Fitting a nanobody to a bacterial thioesterase

A proline, rigid and unable to donate a backbone hydrogen bond, sits in a loop near the N-terminus of our target, a 4-hydroxybenzoyl-CoA thioesterase from Actinomycetes. The binder is a 112-residue nanobody. All structures and binding effects described here come from computer prediction, not from the bench.

Target sequence: MLAGMEYTSADFPLHWPVQTRWTDNDMFGHLNNAIYYQLFDTAINAWIDTRVGVDPMTAPWLGVVAESSCRYLAELKFPSDLVVGLAVTRLGTSSVTYRTGLWADGGPVAAVGTWVHVYVDRENRKSMPIPGAIRELLATITLE

Starting nanobody: EVQLVESGGGLVQAGGSLRLSCVASGISISSHPMAWYRQPPGNERDWVATINTKFTIYADSVKGRFTVSRDNAKNTLYLQMNSLEPEDTATYYCWDFRNRIWGQGTLVTVSS

Computed backbone of the complex, before any changes:
Amino acid sequence: MLAGMEYTSADFPLHWPVQTRWTDNDMFGHLNNAIYYQLFDTAINAWIDTRVGVDPMTAPWLGVVAESSCRYLAELKFPSDLVVGLAVTRLGTSSVTYRTGLWADGGPVAAVGTWVHVYVDRENRKSMPIPGAIRELLATITLE
Amino acid sequence: EVQLVESGGGLVQAGGSLRLSCVASGISISSHPMAWYRQPPGNERDWVATINTKFTIYADSVKGRFTVSRDNAKNTLYLQMNSLEPEDTATYYCWDFRNRIWGQGTLVTVSS
């Protein structure tokens, strides 16, 4: 249940800093709603890549997005230093569900979302178990 | 029956050092992501640092001055605070992400 819940940085074991860009604002001067998804996608994949050393162009498996959502609680804008918060709320055999959060450094959580990766074989796209090294990393932020 | 008890707070002059302890009972800290937070007088709790089995991360305001460590045999989390500044004055809390429980806090006052 994501809707209506109040979250703080204490709900996210991983804090991943991200920066905004000139073009991230919409014409009303606030962060475009679609950019939130780009920041979540970047944080999740960069975290995995830097910690496990995955090359997404050659790995024999893919972590594909099966579902994502975002609830917007307060406005954010360029320029700002932001933090993506990550937690794993469900760690399955071939799928993982993250809780995502976004806030300005020092500020309250301004957005909360859900992000589901399913691991599939690169060639045939059938589901497969989460690779062991990735599973070990995900476990470090699993709240369950 | 999960409890977190902080200690080691006190009055220290700017530039000084303190080490805080958080003793856990009812859980093993080696298996849980844990954090330090602080609450300056009249303000909200601010994140200081997080430690888990694979990494430690710090708020920018404390990088290079504070170090989180743990002693699994004593089931104790530590916060080593060096080069303290008056802005570090706060009640310091440890936090267990999985059980969602705070310690009682320990007050640190940094005098100029």

Numbering runs sequentially along each chain, without an antibody numbering scheme. The proline is target P13, and in the starting model nanobody P33, T50 and F97 gather around it. Nanobody Y37, W95 and W102 lie against target A10, while CDR2 reaches the helix carrying target T140.

Every substitution is in the nanobody. Each mutant is compared with the parent, the best design so far, and its substitutions are kept only if it becomes the new parent.

1. Judge the mutant with P to V at position 33, T to I at 50 and F to N at 97: does predicted binding drop? Yes, steeply. All three original side chains touch target P13, and the CDR3 phenylalanine also covers target A10 and F12. The mutant has no reliable placement. A small polar amide is probably a poor substitute for that ring, though any of the substitutions could contribute.

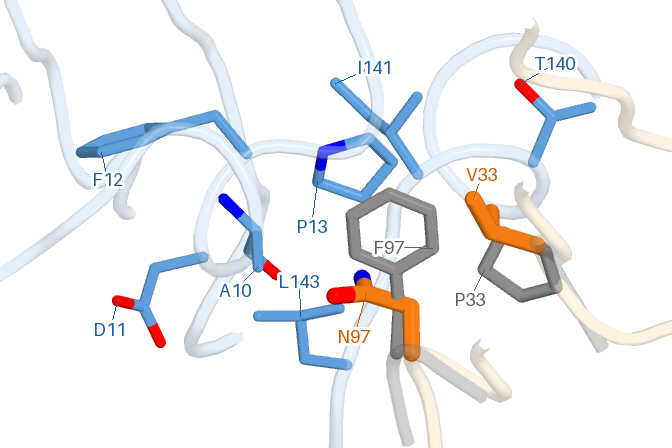
F to N at 97 and P to V at 33, overlaid on the parent's pose near target A10, F12 and P13, with old side chains gray, new ones orange and target residues blue. Each close-up shows one of several predicted models, with close polar atoms joined by dashes; a bond that most other predictions lack is treated as absent in the text.

2. How is predicted binding affected by T to I at position 53, F to W at 55 and I to P at 57? Very negatively. In the parent's CDR2, T53 grazes target T140, F55 rests against target L14, W47, R51 and I141, and I57 meets target L14 and H15. No dependable complex emerges. Tryptophan may be too bulky, or proline may distort the backbone.

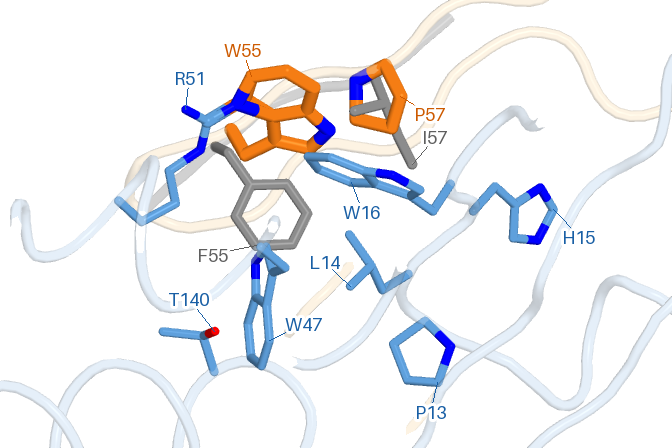
F to W at 55 and I to P at 57, near target L14, H15, W47 and R51.

3. If we swap T to Q at position 50, K to R at 54 and R to Y at 98, is the nanobody predicted to hold on differently? Yes, it loses much of its hold. The parent's T50 touches target P13, its K54 forms a salt bridge with target E136, and its R98 hydrogen-bonds to the backbone of target T142. The mutant's position is uncertain. Arginine preserves the charge at 54, so the larger chemical changes at 50 and 98 seem likelier causes.

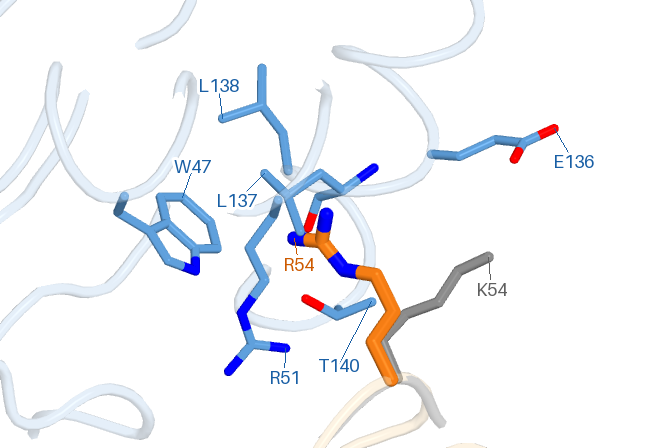
K to R at 54, overlaid on the parent's pose near target E136 and T140.

4. Should S to I at position 28, T to K at 53 and F to L at 55 go into affinity maturation? Yes; they are predicted to boost binding, and this mutant becomes the parent. Nanobody residue 28 has no lasting contact either way, and 53 gives up its faint touch on target T140. L55 leaves the phenylalanine's former neighbors for target A139 and T140, and the pose shifts. Nanobody P33 moves from target P13 to L143, while nanobody Y37 trades its hydrogen bonds with target S9 for one with H15. The smaller leucine may permit this reseating, but it is not tested alone.

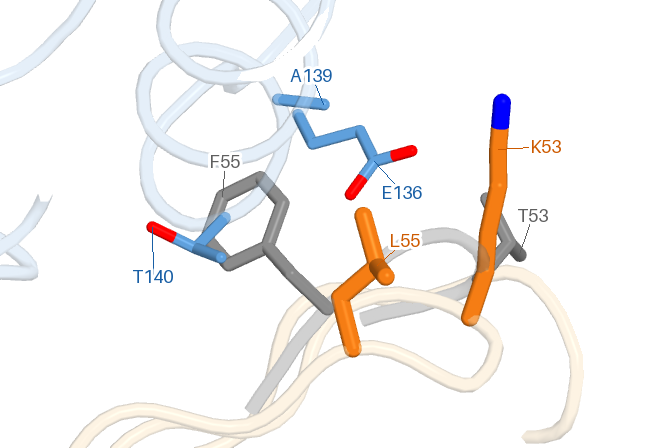
F to L at 55 and T to K at 53, with the old nanobody overlaid on the new pose, near target E136, A139 and T140.

5. Judge L to M at position 55, I to F at 57 and F to I at 97: does predicted binding drop? Yes, sharply. The parent's L55 lies on target A139 and T140, its I57 on target W47 and T140, and its F97 across target D11, F12, P13 and L143. The mutant cannot be placed with confidence. All three positions stay hydrophobic, which suggests that shape matters as well as greasiness.

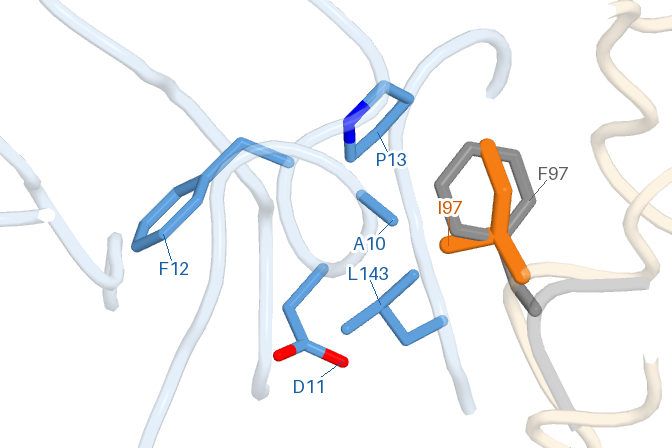
F to I at 97, near target D11, F12, P13 and L143.

6. How is predicted binding affected by I to V at position 57 and N to T at 99? Positively, so this is the new parent. Where isoleucine presses against target W47 and T140, the shorter valine only brushes them, along with target P13, L14 and I141. Nanobody residue 99 has no stable contact in either form. Nanobody Y37 regains its hydrogen bond to the backbone of target S9. Trimming position 57 may let the nanobody settle, although the credit belongs to the pair.

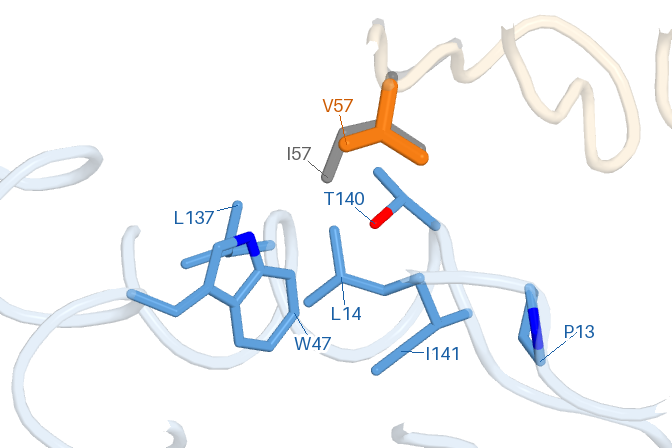
I to V at 57, near target P13, L14, W47, T140 and I141.

7. If we swap N to Y at position 52, Y to D at 58 and R to Y at 100, does the modelled hold change? Yes, it becomes far weaker. The parent's N52 hydrogen-bonds to the backbone of target A139 and T142, and its R100 touches target M5 and forms a salt bridge with D11. The mutant adopts another pose. Its Y52 meets target V54, A59, P60 and W61 and hydrogen-bonds to the backbone of target D55. Its residue 58 skims target P129 instead of R51, and its Y100 finds no regular partner. Losing both polar anchors plausibly unseats it.

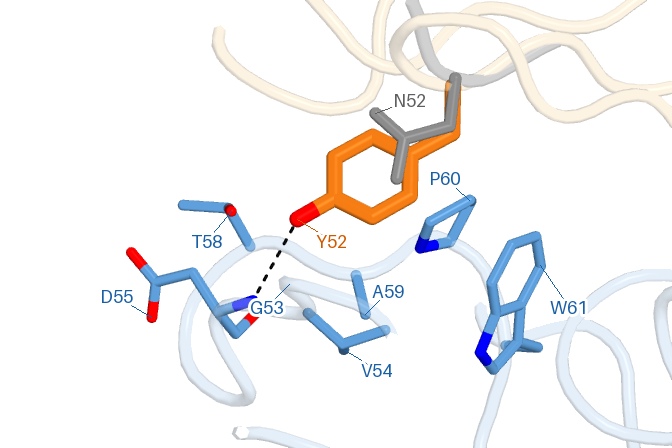
N to Y at 52, with the old nanobody overlaid on the new pose, near target V54, D55, A59, P60 and W61.

8. Should T to S at position 50, L to S at 55 and T to H at 56 go into affinity maturation? No; they are predicted to undermine binding severely. Nanobody S50 keeps threonine's contact and backbone hydrogen bond with target P13, and residue 56 still just grazes target T140. S55 retains target T140 but loses A139. A potentially repulsive pairing of nanobody D46 with target D105 even disappears. Less hydrophobic cover at 55 may hurt, but these modest changes do not explain so large a fall.

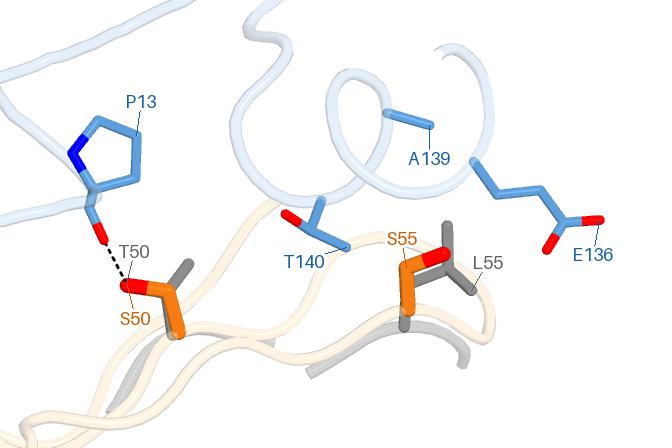
L to S at 55 and T to S at 50, near target P13, A139 and T140.

9. Judge N to Q at position 52 with F to I at 97: does predicted binding drop? Yes, heavily, and no trustworthy pose remains. Glutamine keeps the amide that the parent's N52 offers to the backbone of target A139 and T142, but its extra carbon may overshoot. Isoleucine also lacks the flat face that the parent's F97 spreads over target P13 and its neighbors.

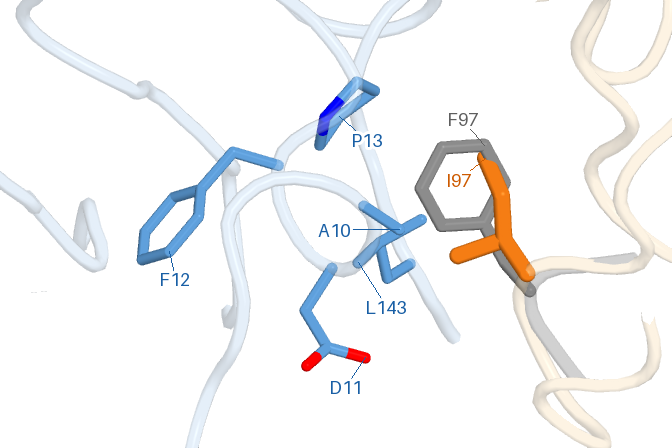
F to I at 97, overlaid on the parent's pose near target F12, P13 and L143.

10. How is predicted binding affected by N to D at position 52 with F to I at 97? Very negatively, again without a settled pose. Aspartate matches asparagine's size but cannot donate hydrogen bonds to the target's backbone carbonyls. However, mutants 5, 9 and 10 all carry I97, so the missing ring could account for all three, leaving the effect of position 52 unresolved.

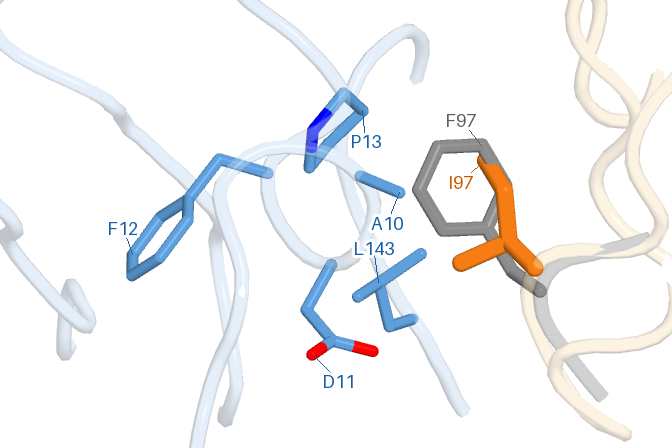
F to I at 97, overlaid on the parent's pose beside target A10, D11 and P13.

11. If we swap P to V at position 33, N to T at 52 and W to L at 95, does the predicted grip change? Yes, it loosens greatly, and the placement becomes unreliable. The parent's P33 touches target L143, its N52 bonds to the target backbone, and its W95 both covers target A10 and hydrogen-bonds to that residue's backbone. Leucine has no equivalent of tryptophan's ring NH, and threonine may fall short of asparagine's reach.

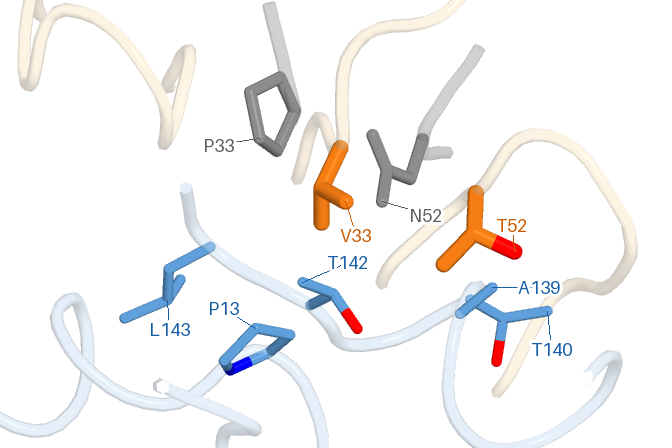
N to T at 52 and P to V at 33, near target A139, T140, T142 and L143.

12. Should Y to L at position 58 and R to S at 100 go into affinity maturation? No; the prediction is much weaker binding, with no clear pose. The parent's Y58 only skims target R51, whereas its R100 touches target M5 and pairs with D11. Short, neutral serine cannot make that salt bridge, so it is the stronger suspect.

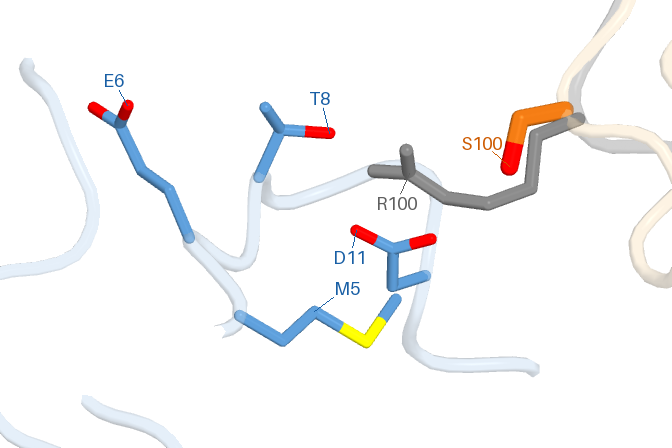
R to S at 100, overlaid on the parent's pose near target M5 and D11.

13. Judge V to I at position 57, F to Y at 97 and R to G at 100: does predicted binding drop? Yes, a long way, leaving the complex ill-defined. Earlier parents accommodate I57, so it is unlikely to be the whole cause. Tyrosine adds a hydroxyl that may fit poorly among target F12, P13 and L143, and glycine removes the charge facing target D11.

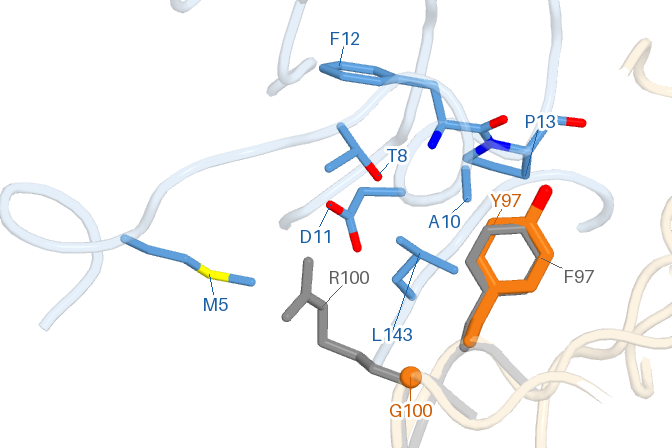
F to Y at 97 and R to G at 100, overlaid on the parent's pose near target D11, F12, P13 and L143.

14. How is predicted binding affected by P to G at position 33 and R to H at 100? Very negatively, with no convincing pose. Glycine removes the ring that touches target L143 and may loosen CDR1. Histidine, shorter than arginine and mostly neutral, is probably a poor partner for target D11.

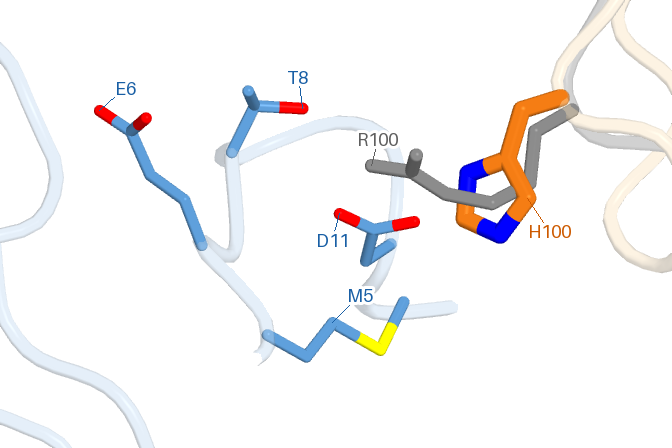
R to H at 100, overlaid on the parent's pose near target M5 and D11.

15. If we swap K to G at position 54, T to A at 56 and R to K at 98, is the nanobody predicted to hold on differently? Yes, it holds on better and becomes the parent. The outgoing K54 and R98 no longer have their starting contacts. G54 makes none either, K98 brushes target E144, and A56 adds a light touch on target R51 to that on T140. Nanobody L55 exchanges target A139 for E136, and nanobody V57 settles against target L14. Nanobody Y37 loses its hydrogen bond to the backbone of target A10, and nanobody D60 its salt bridge with target R51. Smaller residues may help CDR2 relax, but the contacts do not clearly explain the gain.

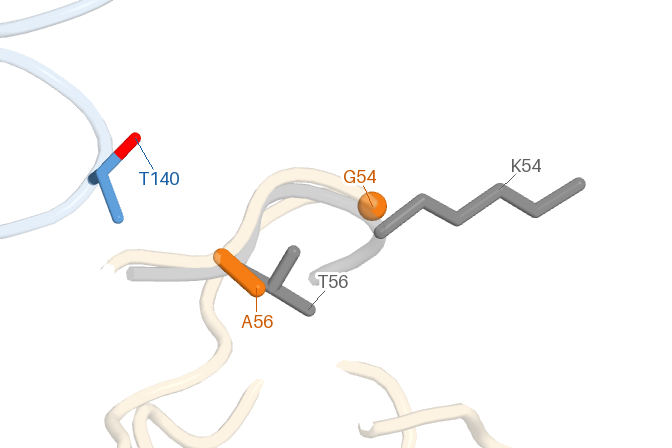
T to A at 56 and K to G at 54, near target T140.

The best design overall combines the substitutions of mutants 4, 6 and 15. Its modelled interface is confident, and it is predicted to bind far better than the starting nanobody.

Final nanobody: EVQLVESGGGLVQAGGSLRLSCVASGIIISSHPMAWYRQPPGNERDWVATINKGLAVYADSVKGRFTVSRDNAKNTLYLQMNSLEPEDTATYYCWDFKTRIWGQGTLVTVSS

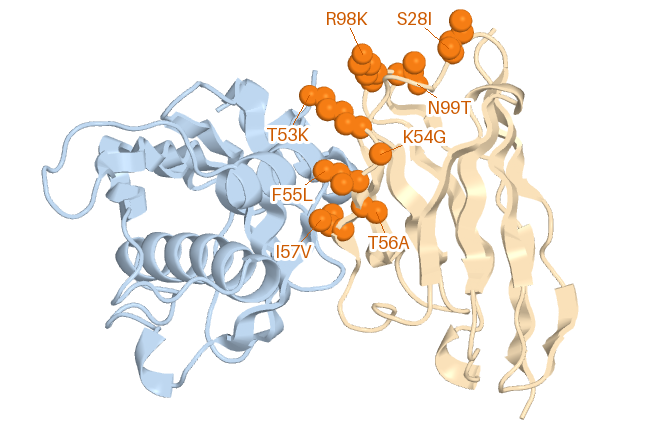
The whole final complex, with the target pale blue, the nanobody pale orange and side chains that differ from the start as orange spheres.

What does this target want? Since substitutions come in groups, each preference is an inference. The predictions favor aromatic cover from target A10 to H15, supplied by nanobody Y37, W47, W95, F97 and W102, with nanobody P33 against target L143. They also favor polar anchors of suitable reach: nanobody T50 for the backbone of target P13, N52 for the backbone of target A139 and T142, and positively charged R100 for target D11. Around target T140, they favor a compact CDR2, with aliphatic L55 and V57 and small residues at 54 and 56.

Avoid replacing nanobody P33, T50, N52, W95, F97 or R100, or putting a large ring at 55 or 57. Every mutant that does so is predicted to bind much more weakly, while the predicted gains all include trimming CDR2 and leave those anchors intact.